# Antibody mutations at a DUF4440 domain-containing protein

The antibody covered a mixed surface on a DUF4440 domain-containing protein from Cyclobacteriaceae: the end of a helix, the loop following it, and neighboring strands with exposed hydrophobic side chains. All structures here were generated by modelling, and the effects on binding were predicted from them rather than measured.

Target sequence: MDDVLITTGAGTLISGKKALQDYIKRASGPKMYWIRTPEEIKVNPESKLAWETGTWKGYFEDSDKPVVGGNYSAQWTKKSGIWLIQSQLFVTLTLE

Starting antibody variable domains: VH: EVQLVESGGGLVQPGGSLRLSCAASGFTLLGWAIHWVRQAPGKGLEWVASIYAAGSNTYYADSVKGRFTISADTSKNTAYLQMNSLRAEDTAVYYCARSEFGFPIDYWGQGTLVTVSS VL: DIQMTQSPSSLSASVGDRVTITCRASQSISNSLAWYQQKPGKAPKLLIYSTEYLESGVPSRFSGSRSGTDFTLTISSLQPEDFATYYCQQSSSRLRTFGQGTKVEIK

Backbone model:
């Protein structure tokens, strides 16, 4: 989405598709992979919106031990005829 | 405003110990990695250790493994470097620095001087 | 460990000169290279990240480029405030390493 809104687990605000593309280009650390686990999804068909919550974890590419993680939420919209993420909020929490 | 303030430097004899502190403000340490980088007088920068605060994942340069321990107390928003069995070659200004996971170091403290001398 | 070989170790230049500094990585680090500027008595300051992107507030006379494992910092027209020591740093590994530094001095 051109007007997507994302808050990273470290508190960085990313507003718009261009800002997201620039943020991704800035990545220069060791390679990582990310896993989201949805726990709850609520849909309002009349407003064409959905609410998703769950947990997320990040891993260095060569490890199955997480290095970062926490909770996320997402708002989806079906405004264009397909479900797309309009916003996501991440927070980093202490790993157990 | 982001700040990283190092403290705990000083003069110590070879074989001694020091504990450095890196107090963070303007951001929450939990979402970040903290790095210690040192610079001997008149020399270049040398990475020493890193901690990824969320999982307490730690990494060390070979030159300090077994002697130095990096840690973080997220409730105090502070990272630490415990330096044991200090040697003359550990004499340096020690900088604390931060990075987002997967990103470059974007902010450095002003450093604290450690002098190891008899 | 990934070694970063930086050259030259020092150079002398005049205001207005074009200056180039290189770093060579001992193995592939993709684009995971940053450039730092350090003035005497001060902490290093991030100039360029991910090989070629300028940090906010950094003048456009600074640029970065890559050819394979060779990385270049260029200052297109040296200014008085650019006399400093410059370091490259790789972050492809969790075991980070710096180049040995390049001191840029007034001719």
């Amino acid at each position: 989405m051109d007007d997507v809104l994302i808050t990273t687990g470290a508190g960085t605000l990313i507003s718009g598709k261009k800002a997201l593309q620039d943020y991704i280009k800035r990545a220069s650390g060791p390679k990582m992979y990310w896993i989201r686990t949805p726990e709850e999804i609520k849909v309002n068909p009349e407003s064409k919106l959905a609410w998703e919550t769950g947990t997320w974890k990040g891993y260095f590419e060569d490890s199955d031990k997480p290095v970062v993680g926490g909770n996320y939420s997402a708002q989806w919209t079906k405004k264009s005829g397909i479900w797309l993420i309009q916003s996501q909020l991440f927070v980093t929490l202490t790993l157990e | 405003e982001v700040q990283l303030v190092e403290s705990g430097g000083g003069l110590v004899q070879p074989g001694g110990s020091l504990r450095l502190s890196c107090a963070a403000s303007g951001f929450t340490l939990l979402g970040w990695a903290i790095h210690w980088v040192r610079q001997a007088p008149g020399k270049g920068l040398e990475w020493v250790a890193s901690i990824y605060a969320a999982g307490s994942n730690t990494y060390y340069a070979d030159s300090v493994k077994g002697r130095f321990t990096i840690s973080a107390d997220t409730s105090k928003n502070t990272a630490y470097l415990q330096m044991n069995s200090l040697r003359a070659e550990d004499t340096a200004v020690y900088y604390c620095a931060r990075s987002e996971f997967g990103f470059p170091i974007d902010y450095w403290g002003q450093g604290t001087l450690v002098t190891v001398s008899s | 460990d990934i070694q970063m070989t930086q050259s030259p170790s020092s150079l002398s230049a005049s205001v207005g000169d074009r200056v180039t500094i290189t770093c060579r990585a001992s193995q592939s680090i993709s684009n995971s290279l940053a450039w730092y500027q350090q003035k005497p008595g001060k902490a290093p300051k991030l100039l360029i990240y991910s090989t070629e992107y300028l940090e906010s507030g950094v003048p456009s006379r600074f640029s970065g480029s890559r050819s394979g494992t060779d990385f270049t910092l260029t200052i297109s027209s040296l200014q008085p405030e650019d006399f400093a020591t410059y370091y490259c740093q790789q972050s492809s590994s969790r075991l980070r390493t710096f180049g040995q530094g390049t001191k840029v001095e007034i001719k």

Numbering runs sequentially along each chain, and residues without a heavy-chain or light-chain label belong to the target. Each candidate was made from, and compared with, the reference: the best design so far, initially the starting antibody.

## Heavy-chain W32L and N57L, light-chain Y49E and Y53Q

The first candidate replaced heavy-chain W32 and N57, which touched A10 and V67 respectively, and light-chain Y49 and Y53, which touched R26 and K25. Predicted binding was reduced. Those contacts survived, heavy-chain L57 reached K65, and light-chain E49 formed a salt bridge with R26. However, light-chain S50 lost backbone hydrogen bonds to R26 and A27. That loss, or the removal of aromatic surface, may have outweighed the gains.

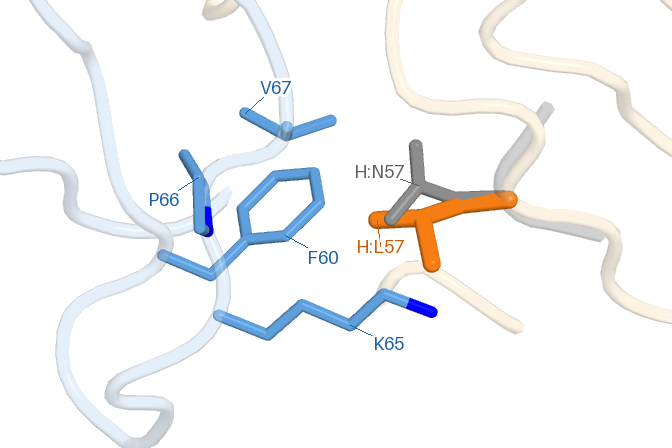
Heavy-chain N57L near K65, P66 and V67, with the old side chain gray, the new one orange and target residues blue. Here and below, any dashes link polar atoms that lie close in one sampled model; the text counts only contacts that most of the models share.

## Heavy-chain Y52S, E100G, G102K and F103L

Heavy-chain Y52 lay against F60 and V67. In the third heavy-chain loop, E100 touched A10 and hydrogen-bonded to Y23, G102 bonded to the S28 and G29 backbone, and F103 contacted Y23, R26 and A27. Mutating them together sharply decreased predicted affinity. The complex could not be modelled reliably, and no single mutation could be blamed.

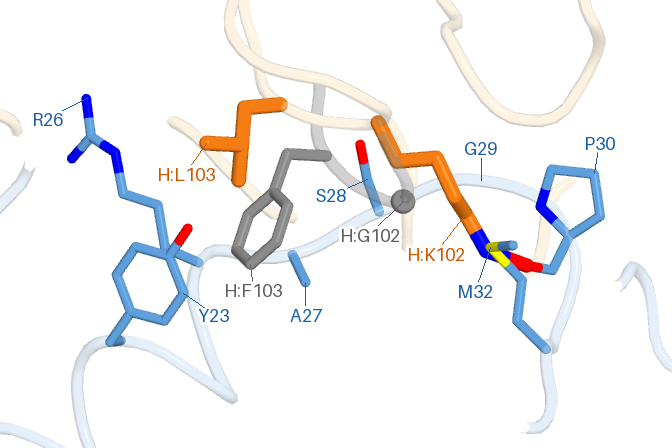
Heavy-chain G102K and F103L beside Y23 and the R26–P30 stretch.

## Heavy-chain G55V

This mutation added a branched side chain where glycine had only grazed V67 and L95. It was expected to hurt binding. The valine packed against both, but heavy-chain Y52 and N57 lost their hold on V67, suggesting that the bulk displaced useful neighbors.

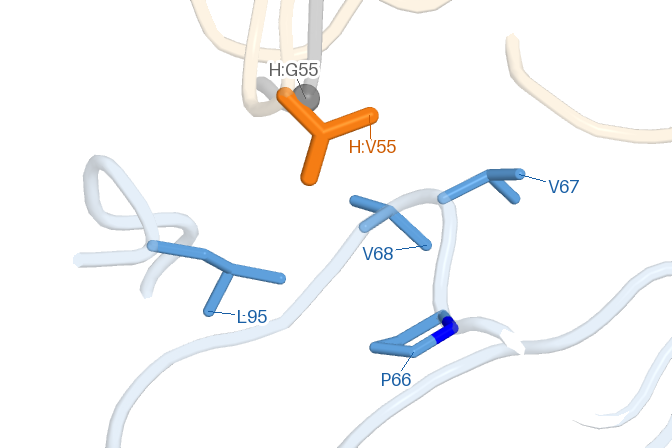
Heavy-chain G55V near V67 and L95.

## Heavy-chain A54S and F101V

Heavy-chain A54 touched V68 and shared a backbone hydrogen bond with L95, while heavy-chain F101 covered V67 and V68. With serine and valine in their places, predicted binding was improved, and this candidate became the reference.

The serine kept alanine's contacts and added hydrogen bonds to the backbone of G69 and L93. The valine contacted M32 and V68, and heavy-chain G55 gained a backbone bond to V67. A hydroxyl can satisfy exposed backbone groups while taking little room, though either mutation could have supplied the benefit.

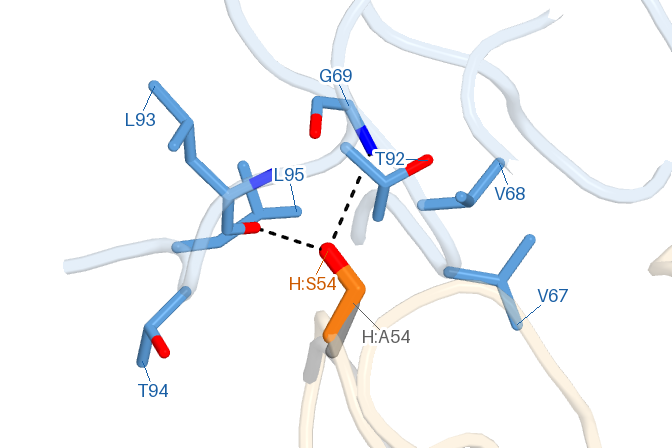
Heavy-chain A54S among V68, G69, L93 and L95.

## Light-chain S50D and R94A

Light-chain S50 hydrogen-bonded to the K25 and R26 backbone, and light-chain R94 lay against P30 and F60 while forming a salt bridge with D62. The paired mutations were predicted to diminish binding and were dropped. Aspartate touched S28 without making serine's bonds, and alanine scarcely reached P30 or F60. Unlike serine, charged aspartate cannot donate to the free carbonyls at a helix end, which may have contributed.

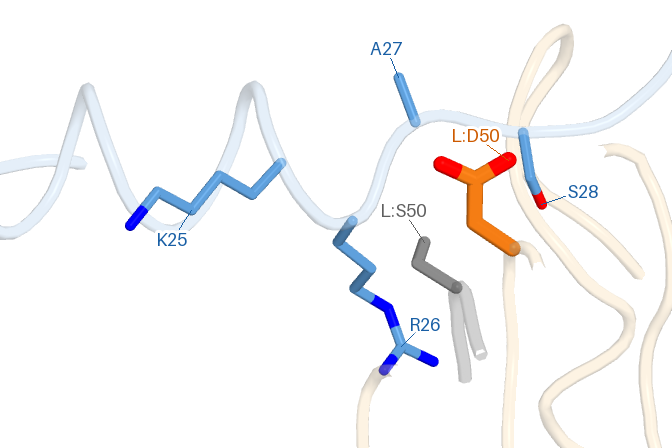
Light-chain S50D beside K25, R26 and S28.

## Light-chain R94T

Here threonine alone replaced the arginine that contacted P30, F60 and D62. Predicted binding was essentially unchanged, so the reference stood. Threonine retained the packing on P30 and F60 without the salt bridge, implying that the charge pair contributed little.

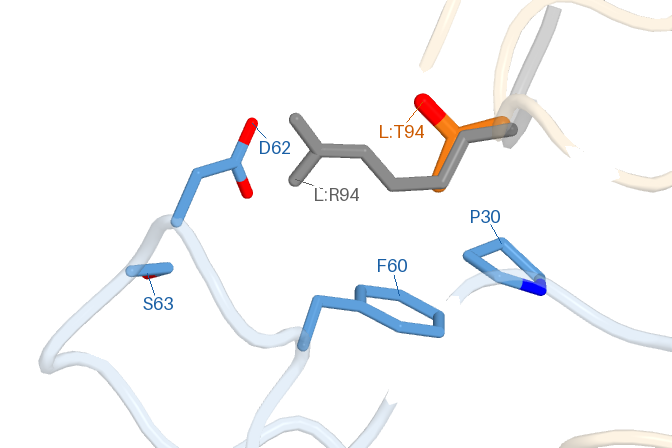
Light-chain R94T near P30, F60 and D62.

## Heavy-chain E100S, light-chain S32L, Y49G and S50Y

These mutations replaced heavy-chain E100, bonded to Y23; light-chain Y49, resting on R26; and light-chain S32 and S50, bonded to the backbone of S28 and of K25 and R26, respectively. They were expected to reduce affinity greatly, and no dependable binding arrangement emerged. Bulky replacements for the serines may have crowded the helix end, but the causes could not be separated.

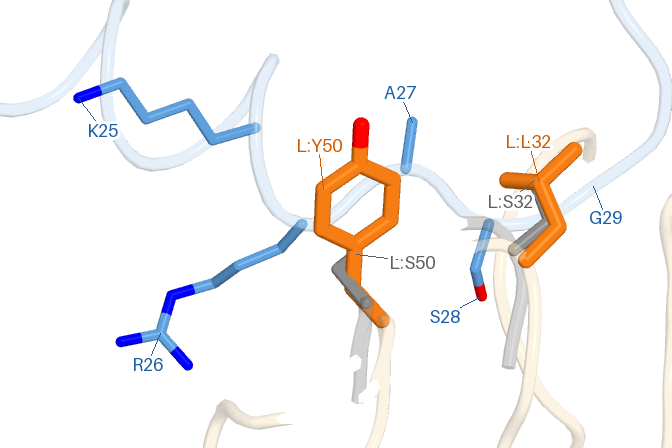
Light-chain S50Y and S32L along the K25–G29 stretch.

## Light-chain S91D

Aspartate replaced a serine that hydrogen-bonded to the S28 backbone. Predicted affinity stayed about level, and the mutation was not retained. The aspartate bonded to S28 and the G29 backbone, but light-chain S32 lost its S28 contacts and heavy-chain G102 its bond to G29. Gains and losses apparently cancelled.

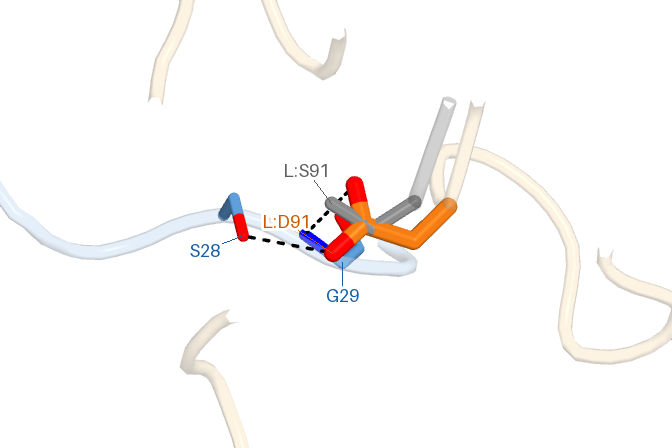
Light-chain S91D next to S28 and G29.

## Heavy-chain L30S and N57L

Heavy-chain L30 packed against T92, L93 and T94; heavy-chain N57 touched V67 and bonded to the P66 backbone. Mutating both left predicted binding much the same, and the reference was kept. Serine hardly reached T92 and T94, while leucine contacted K65 and V67. Either the changes offset each other or neither mattered much.

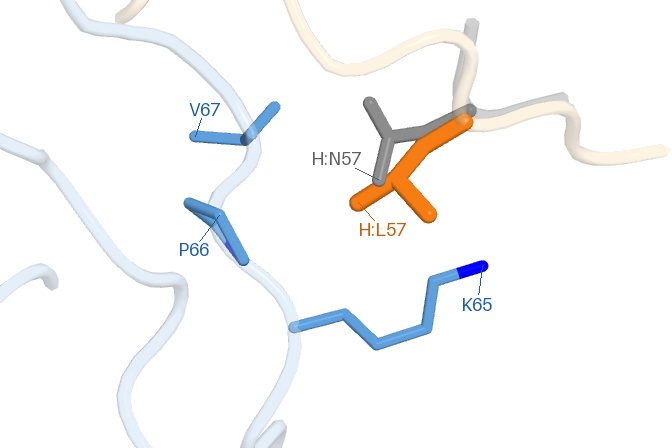
Heavy-chain N57L beside K65, P66 and V67.

## Heavy-chain F103L

The phenylalanine against Y23, R26 and A27 became leucine, this time alone. Predicted affinity increased, making this the new reference. Leucine touched the same residues, so the contacts did not explain the gain; a smaller side chain may simply have fitted more comfortably.

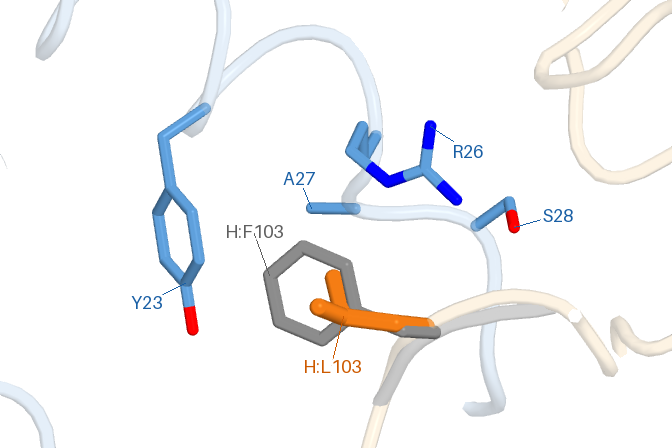
Heavy-chain F103L against Y23, R26 and A27.

## Heavy-chain G102D

This candidate put aspartate in place of the glycine whose backbone bonded to S28 and G29. The change was predicted to diminish binding. Those bonds persisted, but heavy-chain L103 lost contact with A27, heavy-chain P104 with R26, and light-chain Y49 with K25. A charged group so close to the target may have disturbed the surrounding packing.

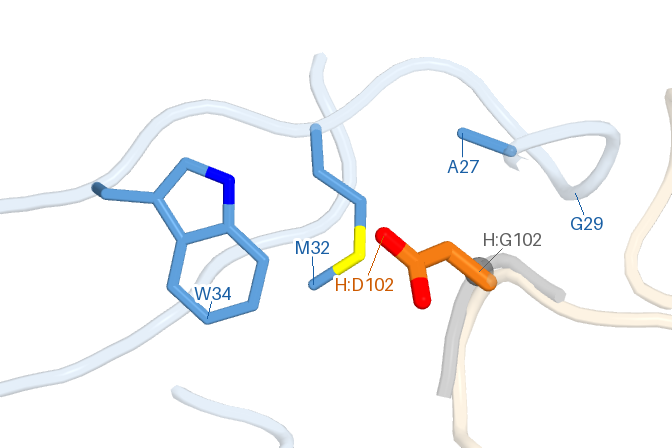
Heavy-chain G102D near A27, G29, M32 and W34.

## Heavy-chain N57R and G102P

Arginine replaced heavy-chain N57, which contacted P66 and V67, and proline replaced heavy-chain G102, the backbone partner of S28 and G29. Predicted binding was effectively unchanged, and the reference remained. Arginine packed against K65 and V67 without the P66 bond. Proline preserved the backbone bonds and touched A27, suggesting room for a compact, uncharged side chain.

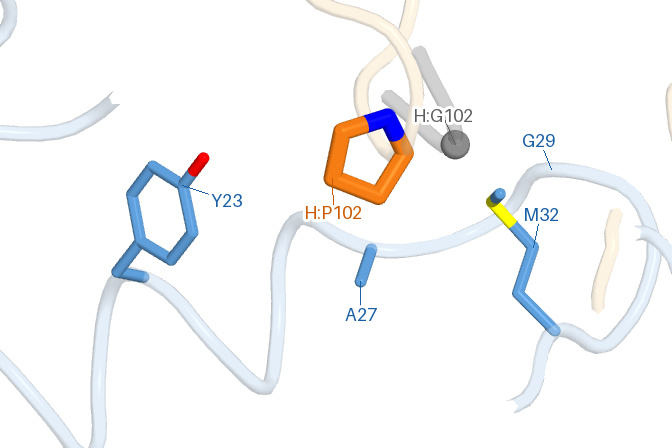
Heavy-chain G102P near Y23, A27, G29 and M32.

## Heavy-chain N57R, E100D and L103H, light-chain S92Y

Before these mutations, heavy-chain N57 contacted P66 and V67, heavy-chain E100 touched A10 and bonded to T12 and Y23, and heavy-chain L103 met Y23, R26 and A27. Light-chain S92 only skimmed S28, G29 and P30. The combination was expected to enhance affinity and became the reference.

Arginine lay along K65 and V67, aspartate kept only the Y23 bond, histidine retained leucine's partners, and tyrosine remained marginal. Light-chain S50 gained a hydrogen bond to S28. Histidine may have suited the partly polar helix end, but the contacts offered no clear explanation.

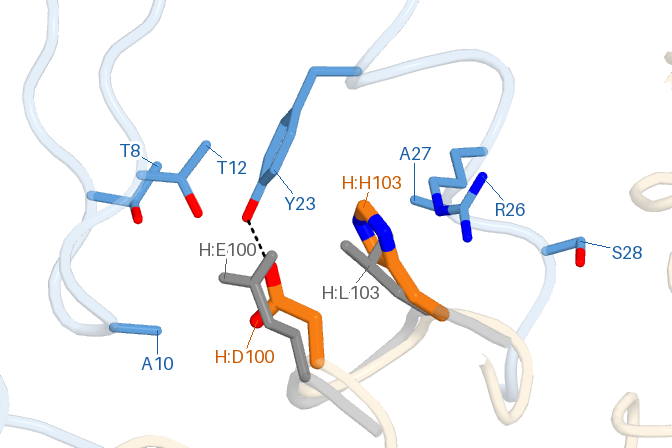
Heavy-chain L103H and E100D around A10, Y23, R26 and A27.

## Heavy-chain R57N, D100E and H103F, light-chain R94T

This candidate restored starting residues at heavy-chain R57 (touching K65 and V67), D100 (bonded to Y23) and H103 (against Y23, R26 and A27). It also replaced light-chain R94, the partner of P30, F60 and D62. Predicted affinity decreased.

Asparagine regained the P66 bond and glutamate the A10 contact, while threonine lacked the D62 salt bridge. R26 lost its packing with heavy-chain residues 103 and 104 and its salt bridge with light-chain E55. A looser hold on R26 was a plausible cause, consistent with the earlier gain from removing phenylalanine.

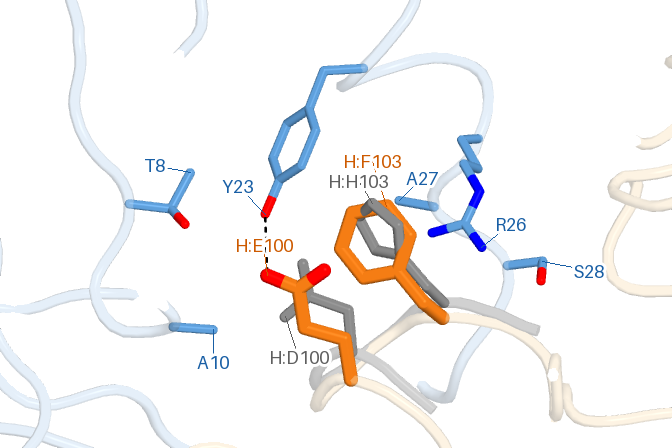
Heavy-chain H103F and D100E near A10, Y23, R26 and A27.

## Heavy-chain S56H and G102P

Heavy-chain S56 had no consistent target contact, whereas heavy-chain G102 bonded to the S28 and G29 backbone. Histidine and proline at these positions were expected neither to help nor to hurt appreciably, and were not kept. Histidine bonded to the L95 backbone, and proline again added contact with A27. Possibly offsetting this, heavy-chain P104 left R26, light-chain S50 lost its S28 bond, and heavy-chain R57 approached the like-charged K65.

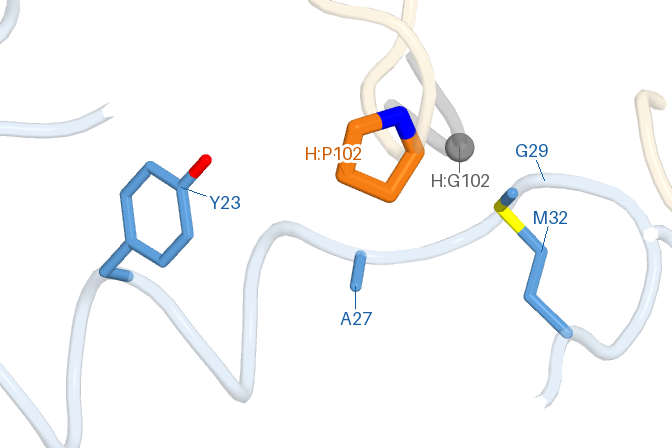
Heavy-chain G102P beside Y23, A27, G29 and M32.

## Heavy-chain S56H and D100E

The non-contacting heavy-chain S56 again became histidine, and heavy-chain D100, bonded to Y23, became glutamate. Predicted binding was about the same, leaving the reference in place. Histidine bonded to the L95 backbone; glutamate bonded to T8, T12 and Y23 and packed against A10 and Y23. The extra bonds may merely have replaced bonds to water.

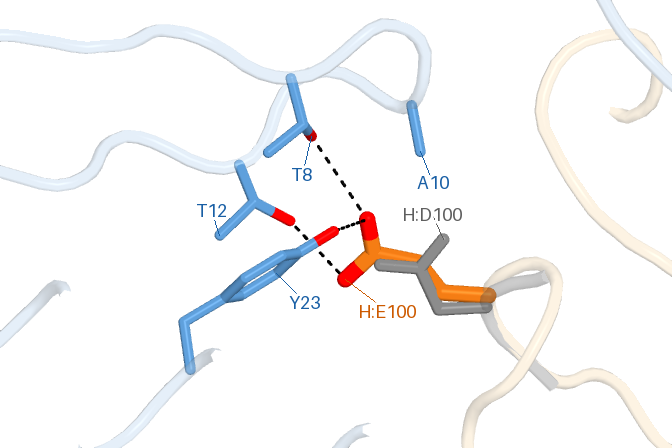
Heavy-chain D100E among T8, A10, T12 and Y23.

## The final design and the target's preferences

The best design carried heavy-chain A54S, N57R, E100D, F101V and F103H, plus light-chain S92Y. Its interface was modelled with confidence, and its predicted binding was greatly improved over the start.

Final sequences: VH: EVQLVESGGGLVQPGGSLRLSCAASGFTLLGWAIHWVRQAPGKGLEWVASIYASGSRTYYADSVKGRFTISADTSKNTAYLQMNSLRAEDTAVYYCARSDVGHPIDYWGQGTLVTVSS VL: DIQMTQSPSSLSASVGDRVTITCRASQSISNSLAWYQQKPGKAPKLLIYSTEYLESGVPSRFSGSRSGTDFTLTISSLQPEDFATYYCQQSYSRLRTFGQGTKVEIK

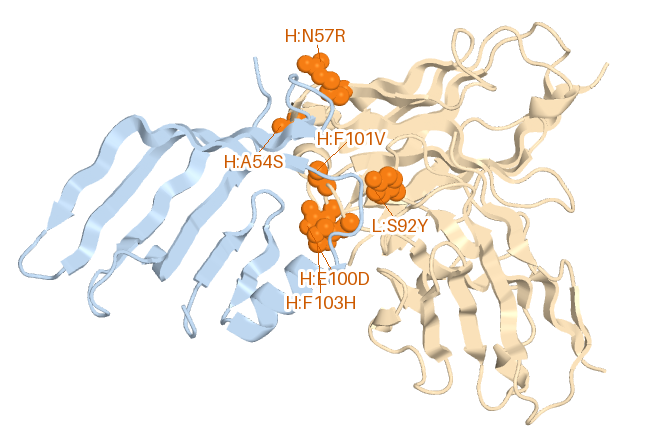
The whole final complex, with the target pale blue, the antibody pale orange and side chains that differ from the start as orange spheres.

Around Y23–G29, the predictions favored close packing and backbone hydrogen bonds. Heavy-chain 103 did better with leucine or, alongside other mutations, histidine than with phenylalanine. Heavy-chain 102 accommodated glycine or proline, and either acidic residue at heavy-chain 100 reached Y23. The best design kept serines at light-chain 32 and 50, with light-chain Y49 and E55 holding R26.

On the strands, the predictions favored serine at heavy-chain 54 together with valine at 101, glycine at 55, and retention of heavy-chain Y52 against F60 and V67. Heavy-chain 57 appeared tolerant, and the salt bridge from light-chain R94 dispensable.

The modelled results argued against bulk at heavy-chain 55, charge at heavy-chain 102, and combinations that removed the light-chain serines facing the helix end. Added contacts were not expected to help when they cost neighboring residues theirs.